# Mutations at a nanobody's interface with a PemK/MazF family toxin

The target was a PemK/MazF family toxin from a type II toxin-antitoxin system of Verrucomicrobiota, and the binder was a 116-residue nanobody.

Target sequence: MKPWDIYTYEFEGAGAHPAVIVSHPDRVAKADWINVLLCTTQRANRPPKETEVRLNGADGLDWETLCRCDALWLVEKSKLKGKRGTVAQVRRRQIVNKINAAMGWKLV

Starting nanobody: EVQLVESGGGLVQPGRSLTLSCAASGFTISDYYMGWYRQAPGKQRELVAAIEGDDTSYADSVKGRFTISRDNAKNSIYLQMNSLRPEDTALYYCAAHDEKKYQSYWGQGTQVTVSS

Predicted complex (target, then binder):
């Protein structure tokens, strides 16, 4: 289990969804609780929001999926199930930039 | 048992039309995201058209030429493909997506070849 891996997680109130691991490698290796981004199905008549990155078969997701970069969750690592894939290298910078934008962080 | 069975593929000349059909069994299609994907040799599988309830969406490359439709009584979806081009040549898959389980089901595919 590494950063950028995509697992399935049972989100309370939302059900089973893809979860993109975004914690530092050391935290992923050592901690019981890690950070993930919630992903949801791409729906008809709903264009991706500015805080979302589209994932697809290149990332190991069969259906078009929205990685919600403002939906940061702290989850129990032992409850991540069924590896689905890994975020393609080309998308990782987009995701990092959108996380930073969603948090409002600025370089000082 | 969930099954999706595609039919209607074939070899056609450019500019002609085809209708693809997908018969579903083991579930009710009105409860699912349904769609058509295609995969050309050496390329990734891509979403062509999707339908959920009355809402439809299309890939930019097929918009205005292809129409997805649903018949709940026959538990089937269709893809009307007009003004076919050689770049539409691909294996076409019917797909169903269960958002609650985040799981997709796929047919075996039907080949569409557009060539002079």
């Amino acid at each position: 289990m590494k950063p950028w891996d995509i697992y399935t997680y049972e989100f309370e109130g939302a059900g089973a969804h893809p979860a993109v691991i975004v914690s530092h490698p050391d935290r992923v290796a050592k901690a019981d609780w890690i950070n993930v981004l919630l992903c949801t199905t791409q729906r008809a008549n709903r264009p991706p929001k500015e805080t979302e990155v589209r994932l697809n078969g290149a990332d190991g997701l069969d259906w078009e999926t929205l990685c919600r970069c403002d939906a940061l969750w702290l989850v129990e690592k032992s409850k991540l199930k069924g590896k689905r894939g890994t975020v393609a290298q080309v998308r990782r910078r987009q995701i990092v930039n959108k996380i930073n934008a969603a948090m409002g962080w600025k370089l000082v | 048992e969930v099954q999706l069975v595609e039919s209607g593929g074939g070899l056609v000349q450019p500019g002609r039309s085809l209708t693809l059909s997908c018969a579903a069994s083991g579930f009710t299609i009105s409860d699912y995201y349904m769609g058509w994907y295609r995969q050309a040799p050496g390329k990734q599988r891509e979403l062509v058209a999707a339908i959920e309830g009355d809402d439809t969406s299309y890939a930019d490359s097929v918009k205005g030429r292809f129409t997805i439709s649903r018949d709940n009584a026959k538990n089937s979806i269709y893809l009307q493909m007009n003004s076919l081009r050689p770049e539409d040549t691909a294996l076409y898959y019917c797909a169903a997506h269960d958002e609650k389980k985040y799981q997709s089901y796929w047919g075996q595919g039907t080949q569409v070849t557009v060539s002079s």

The site centred on two largely loop stretches of the toxin, Thr40 to Asn45 and Asp62 to Thr65, together with strand residues including His17, Pro18 and Arg84. Numbering is sequential along each chain and follows no antibody scheme. All structures and binding outcomes came from computational prediction, and none was measured. Each mutant was compared with its parent, the best design up to that point.

## Y33F+E52I+Y102M

Once Y33F+E52I+Y102M was made, the predicted interaction was severely undermined. In the parent, Tyr33 hydrogen-bonded to the target's Arg43, Glu52 formed a salt bridge with it, and Tyr102 lay against a target patch including Pro18, Thr65 and Arg84. Losing polar partners and an aromatic ring together could have been costly, but the mutant had no reliable pose to confirm this.

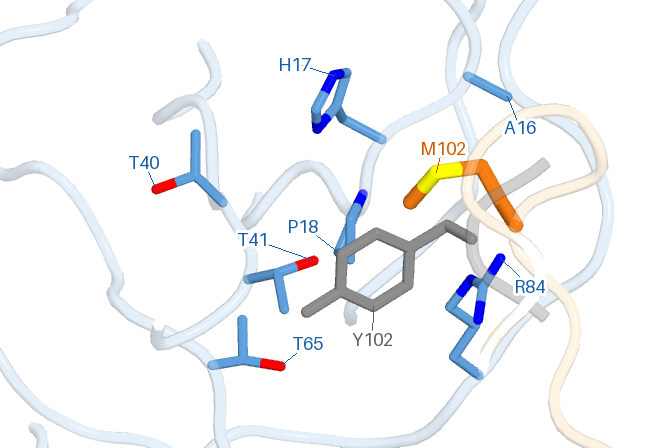
Y102M overlaid on the parent's pose, with the old side chain in gray, the new in orange, and target residues including Pro18, Thr65 and Arg84 in blue. Here and below, any dashes link polar atoms that lie close in one sampled model; some don't hold up in repeat predictions, and the text doesn't count them.

## S57W

The S57W mutant was predicted to bind far worse. Ser57 in CDR2 had rested against the target's Ala44, whereas the mutant could not be placed with confidence. A rigid indole may have been hard to fit beside that loop.

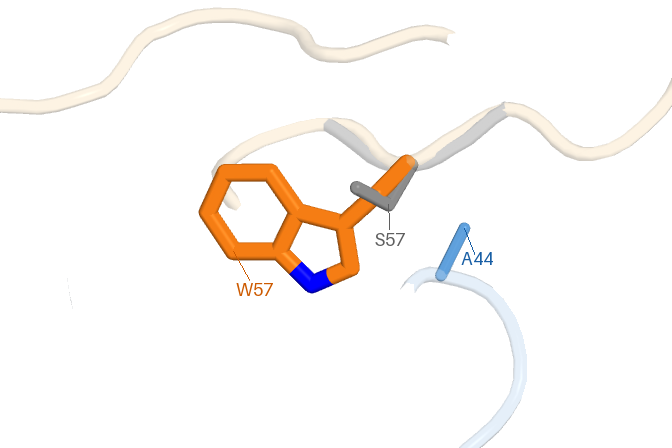
S57W overlaid on the parent's pose beside target Ala44.

## D55K

With D55K applied, modelled binding was sharply reduced. Asp55 in CDR2 had touched and hydrogen-bonded to the target's Asn45, and no dependable complex emerged with lysine. A long, positive side chain plausibly suited this Arg43-bearing target loop poorly.

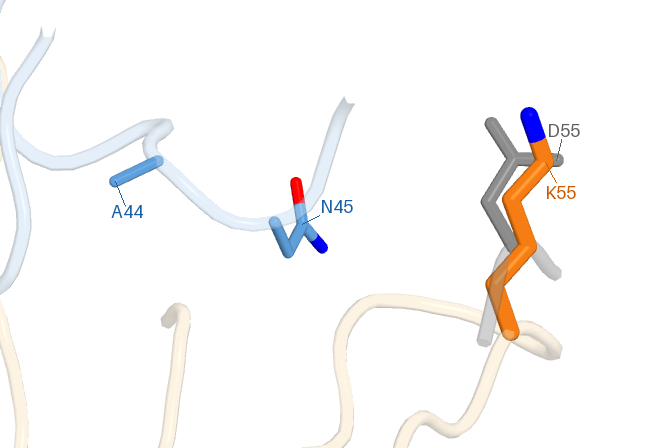
D55K with target Ala44 and Asn45.

## G35W+E99Q

In the model, G35W+E99Q appeared to leave the nanobody much worse at binding, with no settled pose. Gly35 in CDR1 had grazed the target's Trp63, while Glu99 in CDR3 met target Thr41 and paired with Arg43. Crowding from tryptophan, loss of the salt bridge, or both could have been responsible.

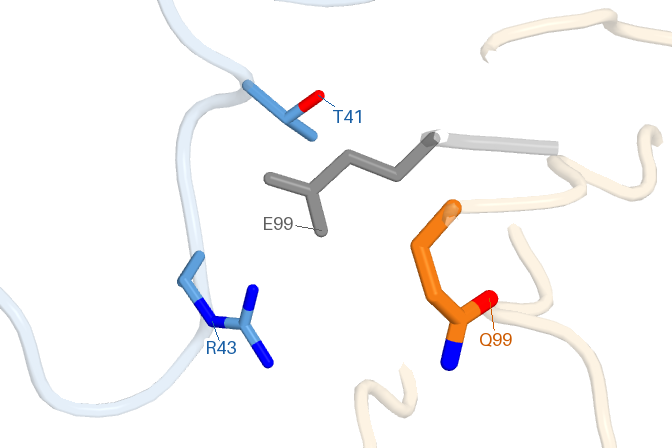
E99Q overlaid on the parent's pose near target Thr41 and Arg43.

## Y102A

Once Y102A was made, the computed interaction was weakened. Tyr102 in CDR3 had covered the target's His17, Pro18, Thr40, Thr41, Thr65 and Arg84, hydrogen-bonding to Thr65 and, through the backbone, to Arg84. The mutant's placement was uncertain, but a methyl group presumably could not span that surface.

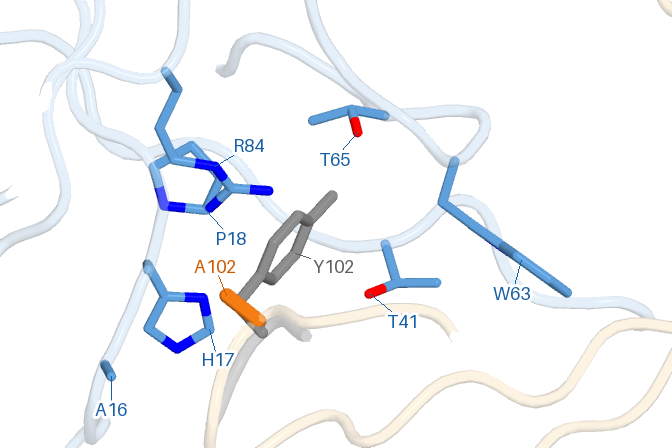
Y102A among target residues including Pro18, Thr65 and Arg84.

## E52D+Y102W

The E52D+Y102W mutant was predicted to bind better and became the parent. Asp52 in CDR2 kept the salt bridge to the target's Arg43. Trp102 gave up the hydrogen bond to target Thr65 but retained tyrosine's other contacts and reached Ala16. Elsewhere, framework Gln44 bonded to the backbone of target Ala58, Asp55 met target Ala44, and Glu99 met target His17. The larger ring may have filled its patch better, although neither mutation was tested alone.

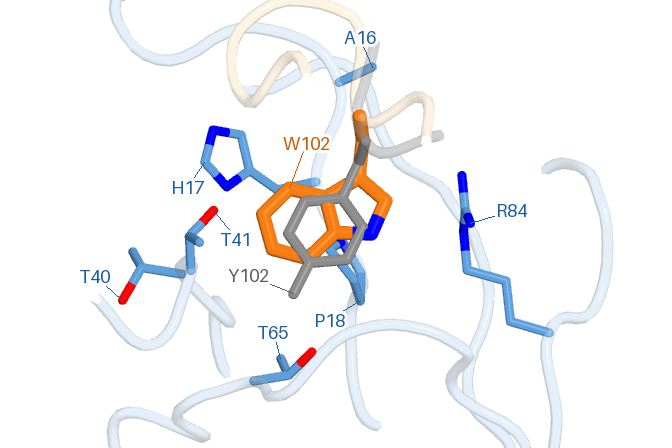
Y102W among target residues including Ala16, Pro18, Thr65 and Arg84.

## M34Y+D55S

With M34Y+D55S applied, expected binding fell steeply, and no convincing pose remained. Met34 in CDR1 had only brushed the target's Trp63, while Asp55 lay against target Ala44 and Asn45. This methionine usually points into a nanobody's core, so tyrosine may have disturbed the fold, but its effect could not be separated from serine's.

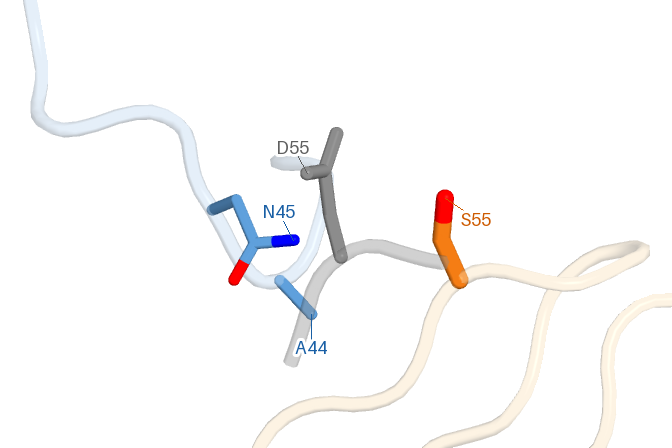
D55S with target Ala44 and Asn45.

## Y33P

In the model, Y33P appeared to make this parent a poorer binder. Tyr33 in CDR1 had pressed against the target's Thr41 and Arg43 and hydrogen-bonded to the latter. Proline lacks both the aromatic ring and the hydroxyl, which may have mattered in this background, though the mutant's contacts could not be established.

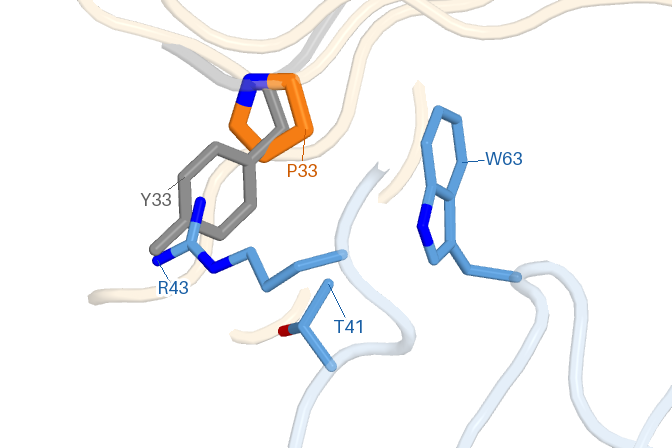
Y33P with target Thr41, Arg43 and Trp63.

## D55Y

Once D55Y was made, the predicted interaction was badly undermined. Asp55 had sat against the target's Ala44 and Asn45, and the mutant found no trustworthy orientation. Taken with lysine, tyrosine suggested that this CDR2 turn tolerated large side chains poorly.

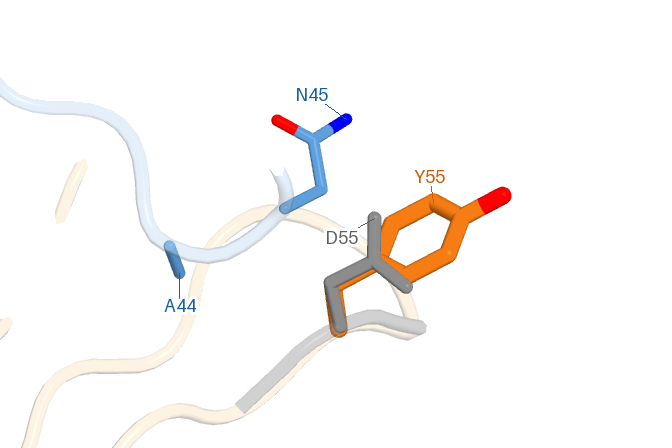
D55Y with target Ala44 and Asn45.

## D55G

The D55G mutant was predicted to bind better and was carried forward. Gly55 only skimmed the target's Ala44, giving up aspartate's packing there and on Asn45, but its neighbours rearranged. Binder Asp52 settled against Ala44 and hydrogen-bonded to its backbone, while binder Asp54 took over the salt bridge to target Arg43. The bond from framework Gln44 to target Ala58 was lost. Glycine's backbone freedom may have let the turn fit more closely.

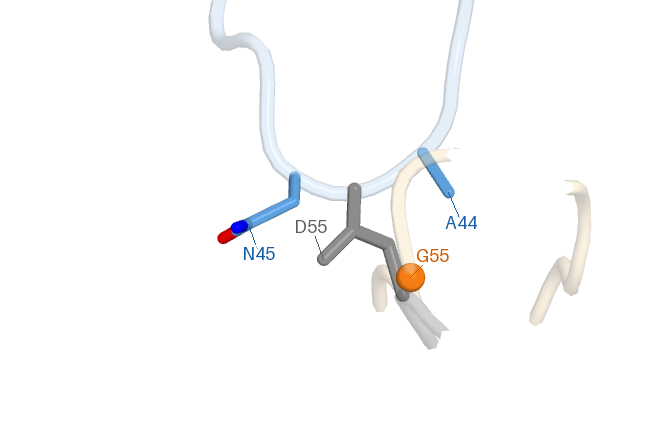
D55G with target Ala44 and Asn45.

## Y33W+D54W+T56A

With Y33W+D54W+T56A applied, computed binding was greatly reduced. In the parent, Tyr33 contacted the target's Thr41, Arg43 and Trp63, Asp54 paired with target Arg43 and Arg46, and Thr56 made only glancing contact. Added bulk and the missing carboxylate were both plausible causes, and no reliable structure distinguished them.

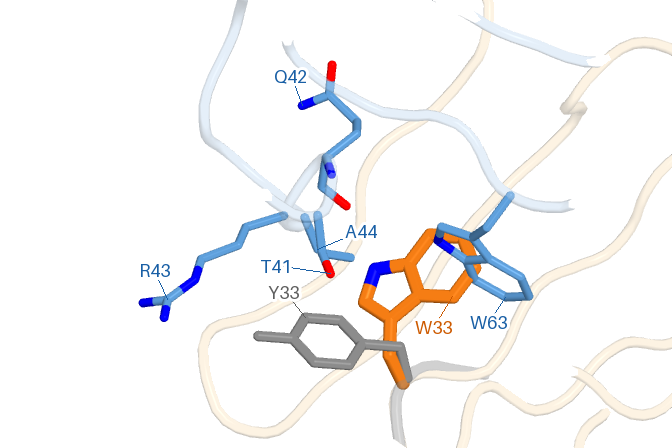
Y33W overlaid on the parent's pose near target Thr41, Arg43 and Trp63.

## S57R

In the model, S57R appeared to leave the nanobody far worse at binding. Arg57 kept serine's contact with the target's Ala44 and added Gln42, but brought its positive charge near target Arg54. Framework Tyr37 lost its hydrogen bond to the backbone of target Glu64, binder Asp54 its bridge to Arg43, and binder Glu99 its contact with His17. Repulsion and these losses may have outweighed the added packing in this setting.

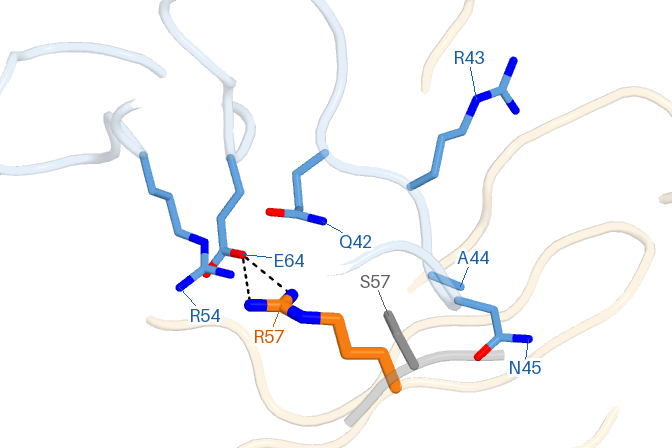
S57R among target residues including Gln42, Ala44 and Arg54.

## G53D+S57R

Once G53D+S57R was made, the modelled interaction was weakened. Position 53 in CDR2 had no consistent target contact before or after. Arg57 extended from the target's Ala44 to Gln42 and Glu64, again close to Arg54. Binder Ser104 gained a hydrogen bond to target Asp62, while binder Tyr37 again lost its bond to Glu64. The penalty was smaller than for S57R alone, perhaps because aspartate offset the added charge.

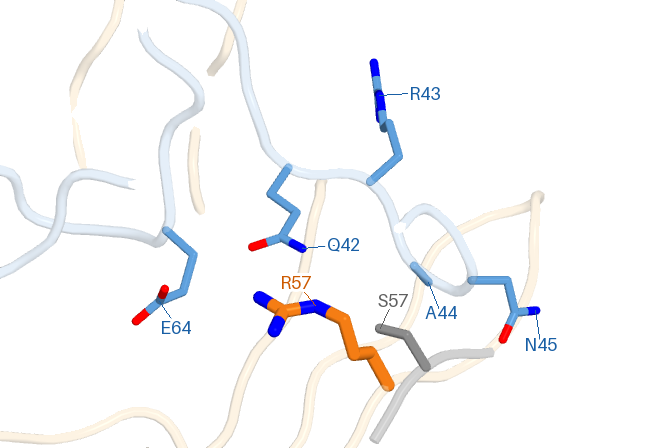
S57R among target residues including Gln42, Ala44 and Glu64.

## A50Y+S57L

The A50Y+S57L mutant was predicted to bind worse. Ala50 in CDR2 had hardly reached the target's Ala44, whereas Tyr50 lay along Gln42, Arg43 and Ala44 and bonded to the Gln42 backbone. Leu57 kept serine's contact with target Ala44 and added Gln42. These richer contacts did not explain the decline.

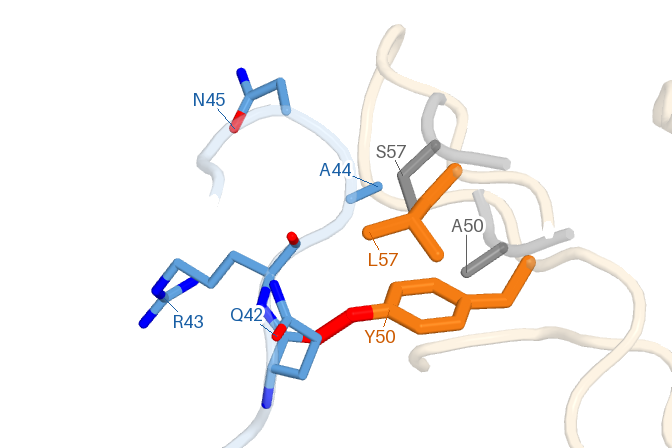
A50Y+S57L with target Gln42, Arg43, Ala44 and Asn45.

## Y33N+I51G+H97Y

With Y33N+I51G+H97Y applied, expected binding dropped heavily, and the pose became uncertain. Tyr33 had hydrogen-bonded to the target's Arg43, and His97 in CDR3 to target Thr41, both also leaning on Trp63. Ile51 in CDR2 had no regular target contact but may have supported its loop. No single mutation could be blamed.

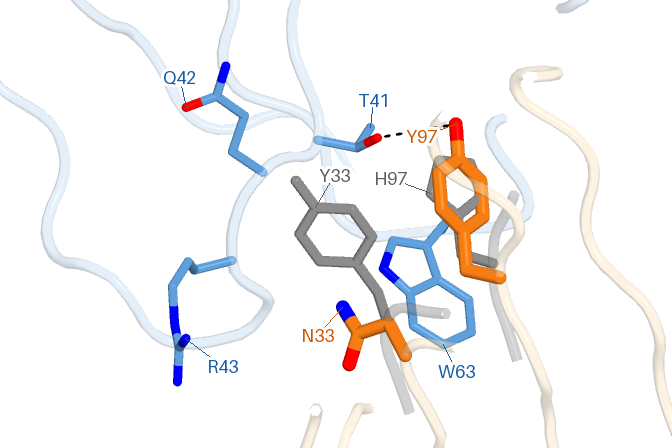
Y33N+H97Y with target Thr41, Gln42, Arg43 and Trp63.

## Q103E

In the model, Q103E appeared to make the nanobody a much poorer binder, without a credible pose. Gln103 in CDR3 had made no lasting contact with the target, so the contacts offered no explanation. An indirect effect of the new charge on CDR3 was possible.

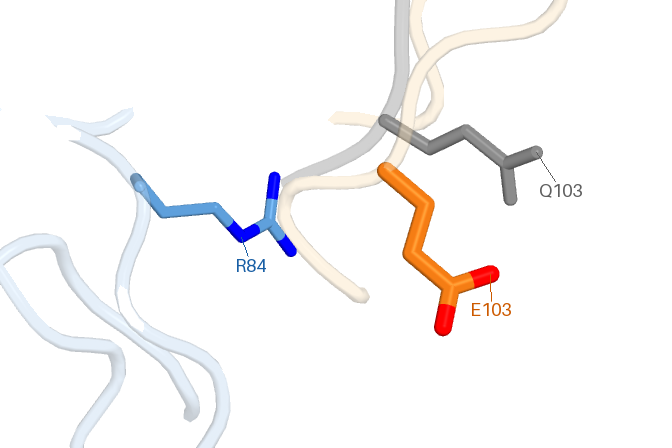
Q103E with target Arg84.

## Y33P+S57R+S104T

Once Y33P+S57R+S104T was made, the predicted interaction was strengthened, and this mutant became the parent. Pro33 still touched the target's Arg43 and Trp63, without tyrosine's hydrogen bond or Thr41 contact. Arg57 kept target Ala44 and now hydrogen-bonded to Gln42, though it remained near Arg54. Thr104 in CDR3 sat against target Asp62, which serine had only grazed.

Binder Glu99 replaced Asp54 as the salt-bridge partner of target Arg43, while losing its contact with target His17 and its bond to the Thr41 backbone. Y33P and S57R had each been unfavourable alone, the former in an earlier parent, so the gain may have come from Thr104 or from the mutations acting together.

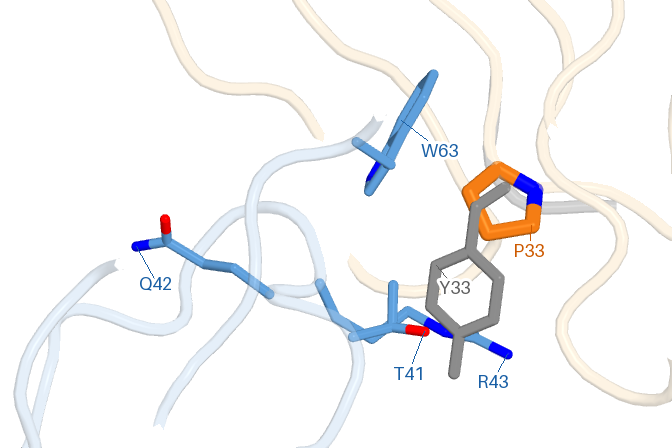
Y33P with target Thr41, Gln42, Arg43 and Trp63.

## W102A

The W102A mutant was predicted to bind worse. Ala102 kept the backbone hydrogen bond to the target's Arg84 and touched Ala16 and His17, but lost tryptophan's packing across Pro18, Thr40, Thr41, Thr65 and Arg84. Binder Pro33 also left target Arg43. A new salt bridge from Arg57 to target Glu64 and a hydrogen bond from framework Trp106 to target Asp62 apparently did not make up for the missing ring.

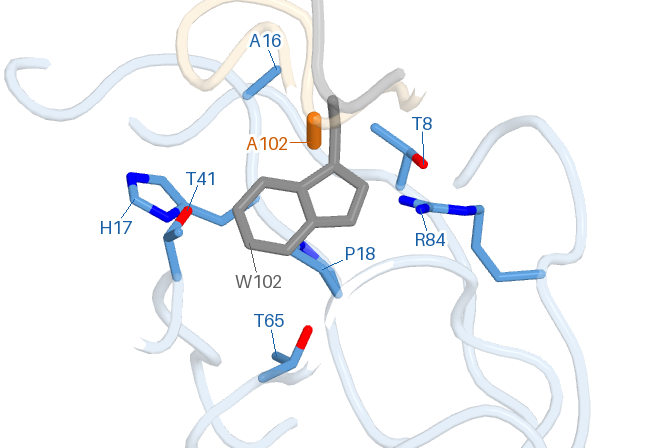
W102A among target residues including Ala16, His17, Pro18 and Arg84.

## The final design and the target's preferences

The best design carried Y33P+E52D+D55G+S57R+Y102W+S104T. It was predicted to bind far better than the starting nanobody, with moderate confidence in the modelled interface.

Final sequence: EVQLVESGGGLVQPGRSLTLSCAASGFTISDYPMGWYRQAPGKQRELVAAIDGDGTRYADSVKGRFTISRDNAKNSIYLQMNSLRPEDTALYYCAAHDEKKWQTYWGQGTQVTVSS

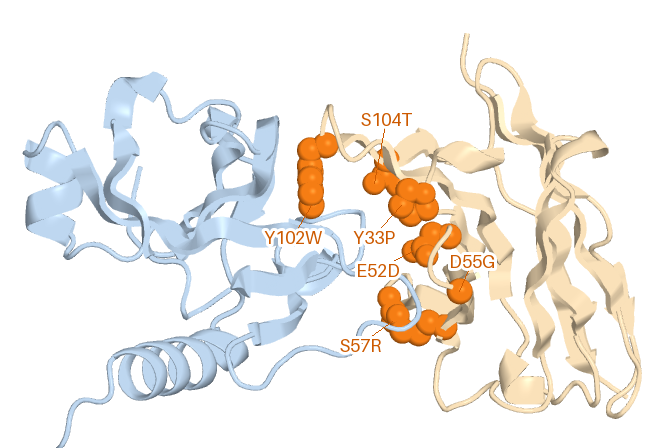
The final complex, with the target in pale blue, the binder in pale orange and the side chains that differ from the start as orange spheres.

The predictions favoured a large aromatic at binder position 102, covering the target's Pro18, Thr40, Thr41, Thr65 and Arg84. They also favoured an acidic partner for target Arg43, a role shared at different stages among binder positions 52, 54 and 99. Glycine was preferred at binder position 55, with Asp52 bonding to the backbone of target Ala44.

On the other target loop, Trp63 was met by the binder's Pro33, Tyr37 and His97, Asp62 by Thr104 and Trp106, and Glu64 by Leu47, although the framework contacts were never tested by mutation. The binder's Pro33 and Arg57 were favoured only together with Thr104, so they are best treated as a set.

The predictions disfavoured alanine at binder position 102, lysine or tyrosine at 55, tryptophan or arginine as a lone change at 57, and glutamate at 103. Every combination that removed a carboxylate paired with target Arg43 also fared poorly, and extra bulk against the target's Gln42 to Ala44 stretch was not enough to improve predicted binding.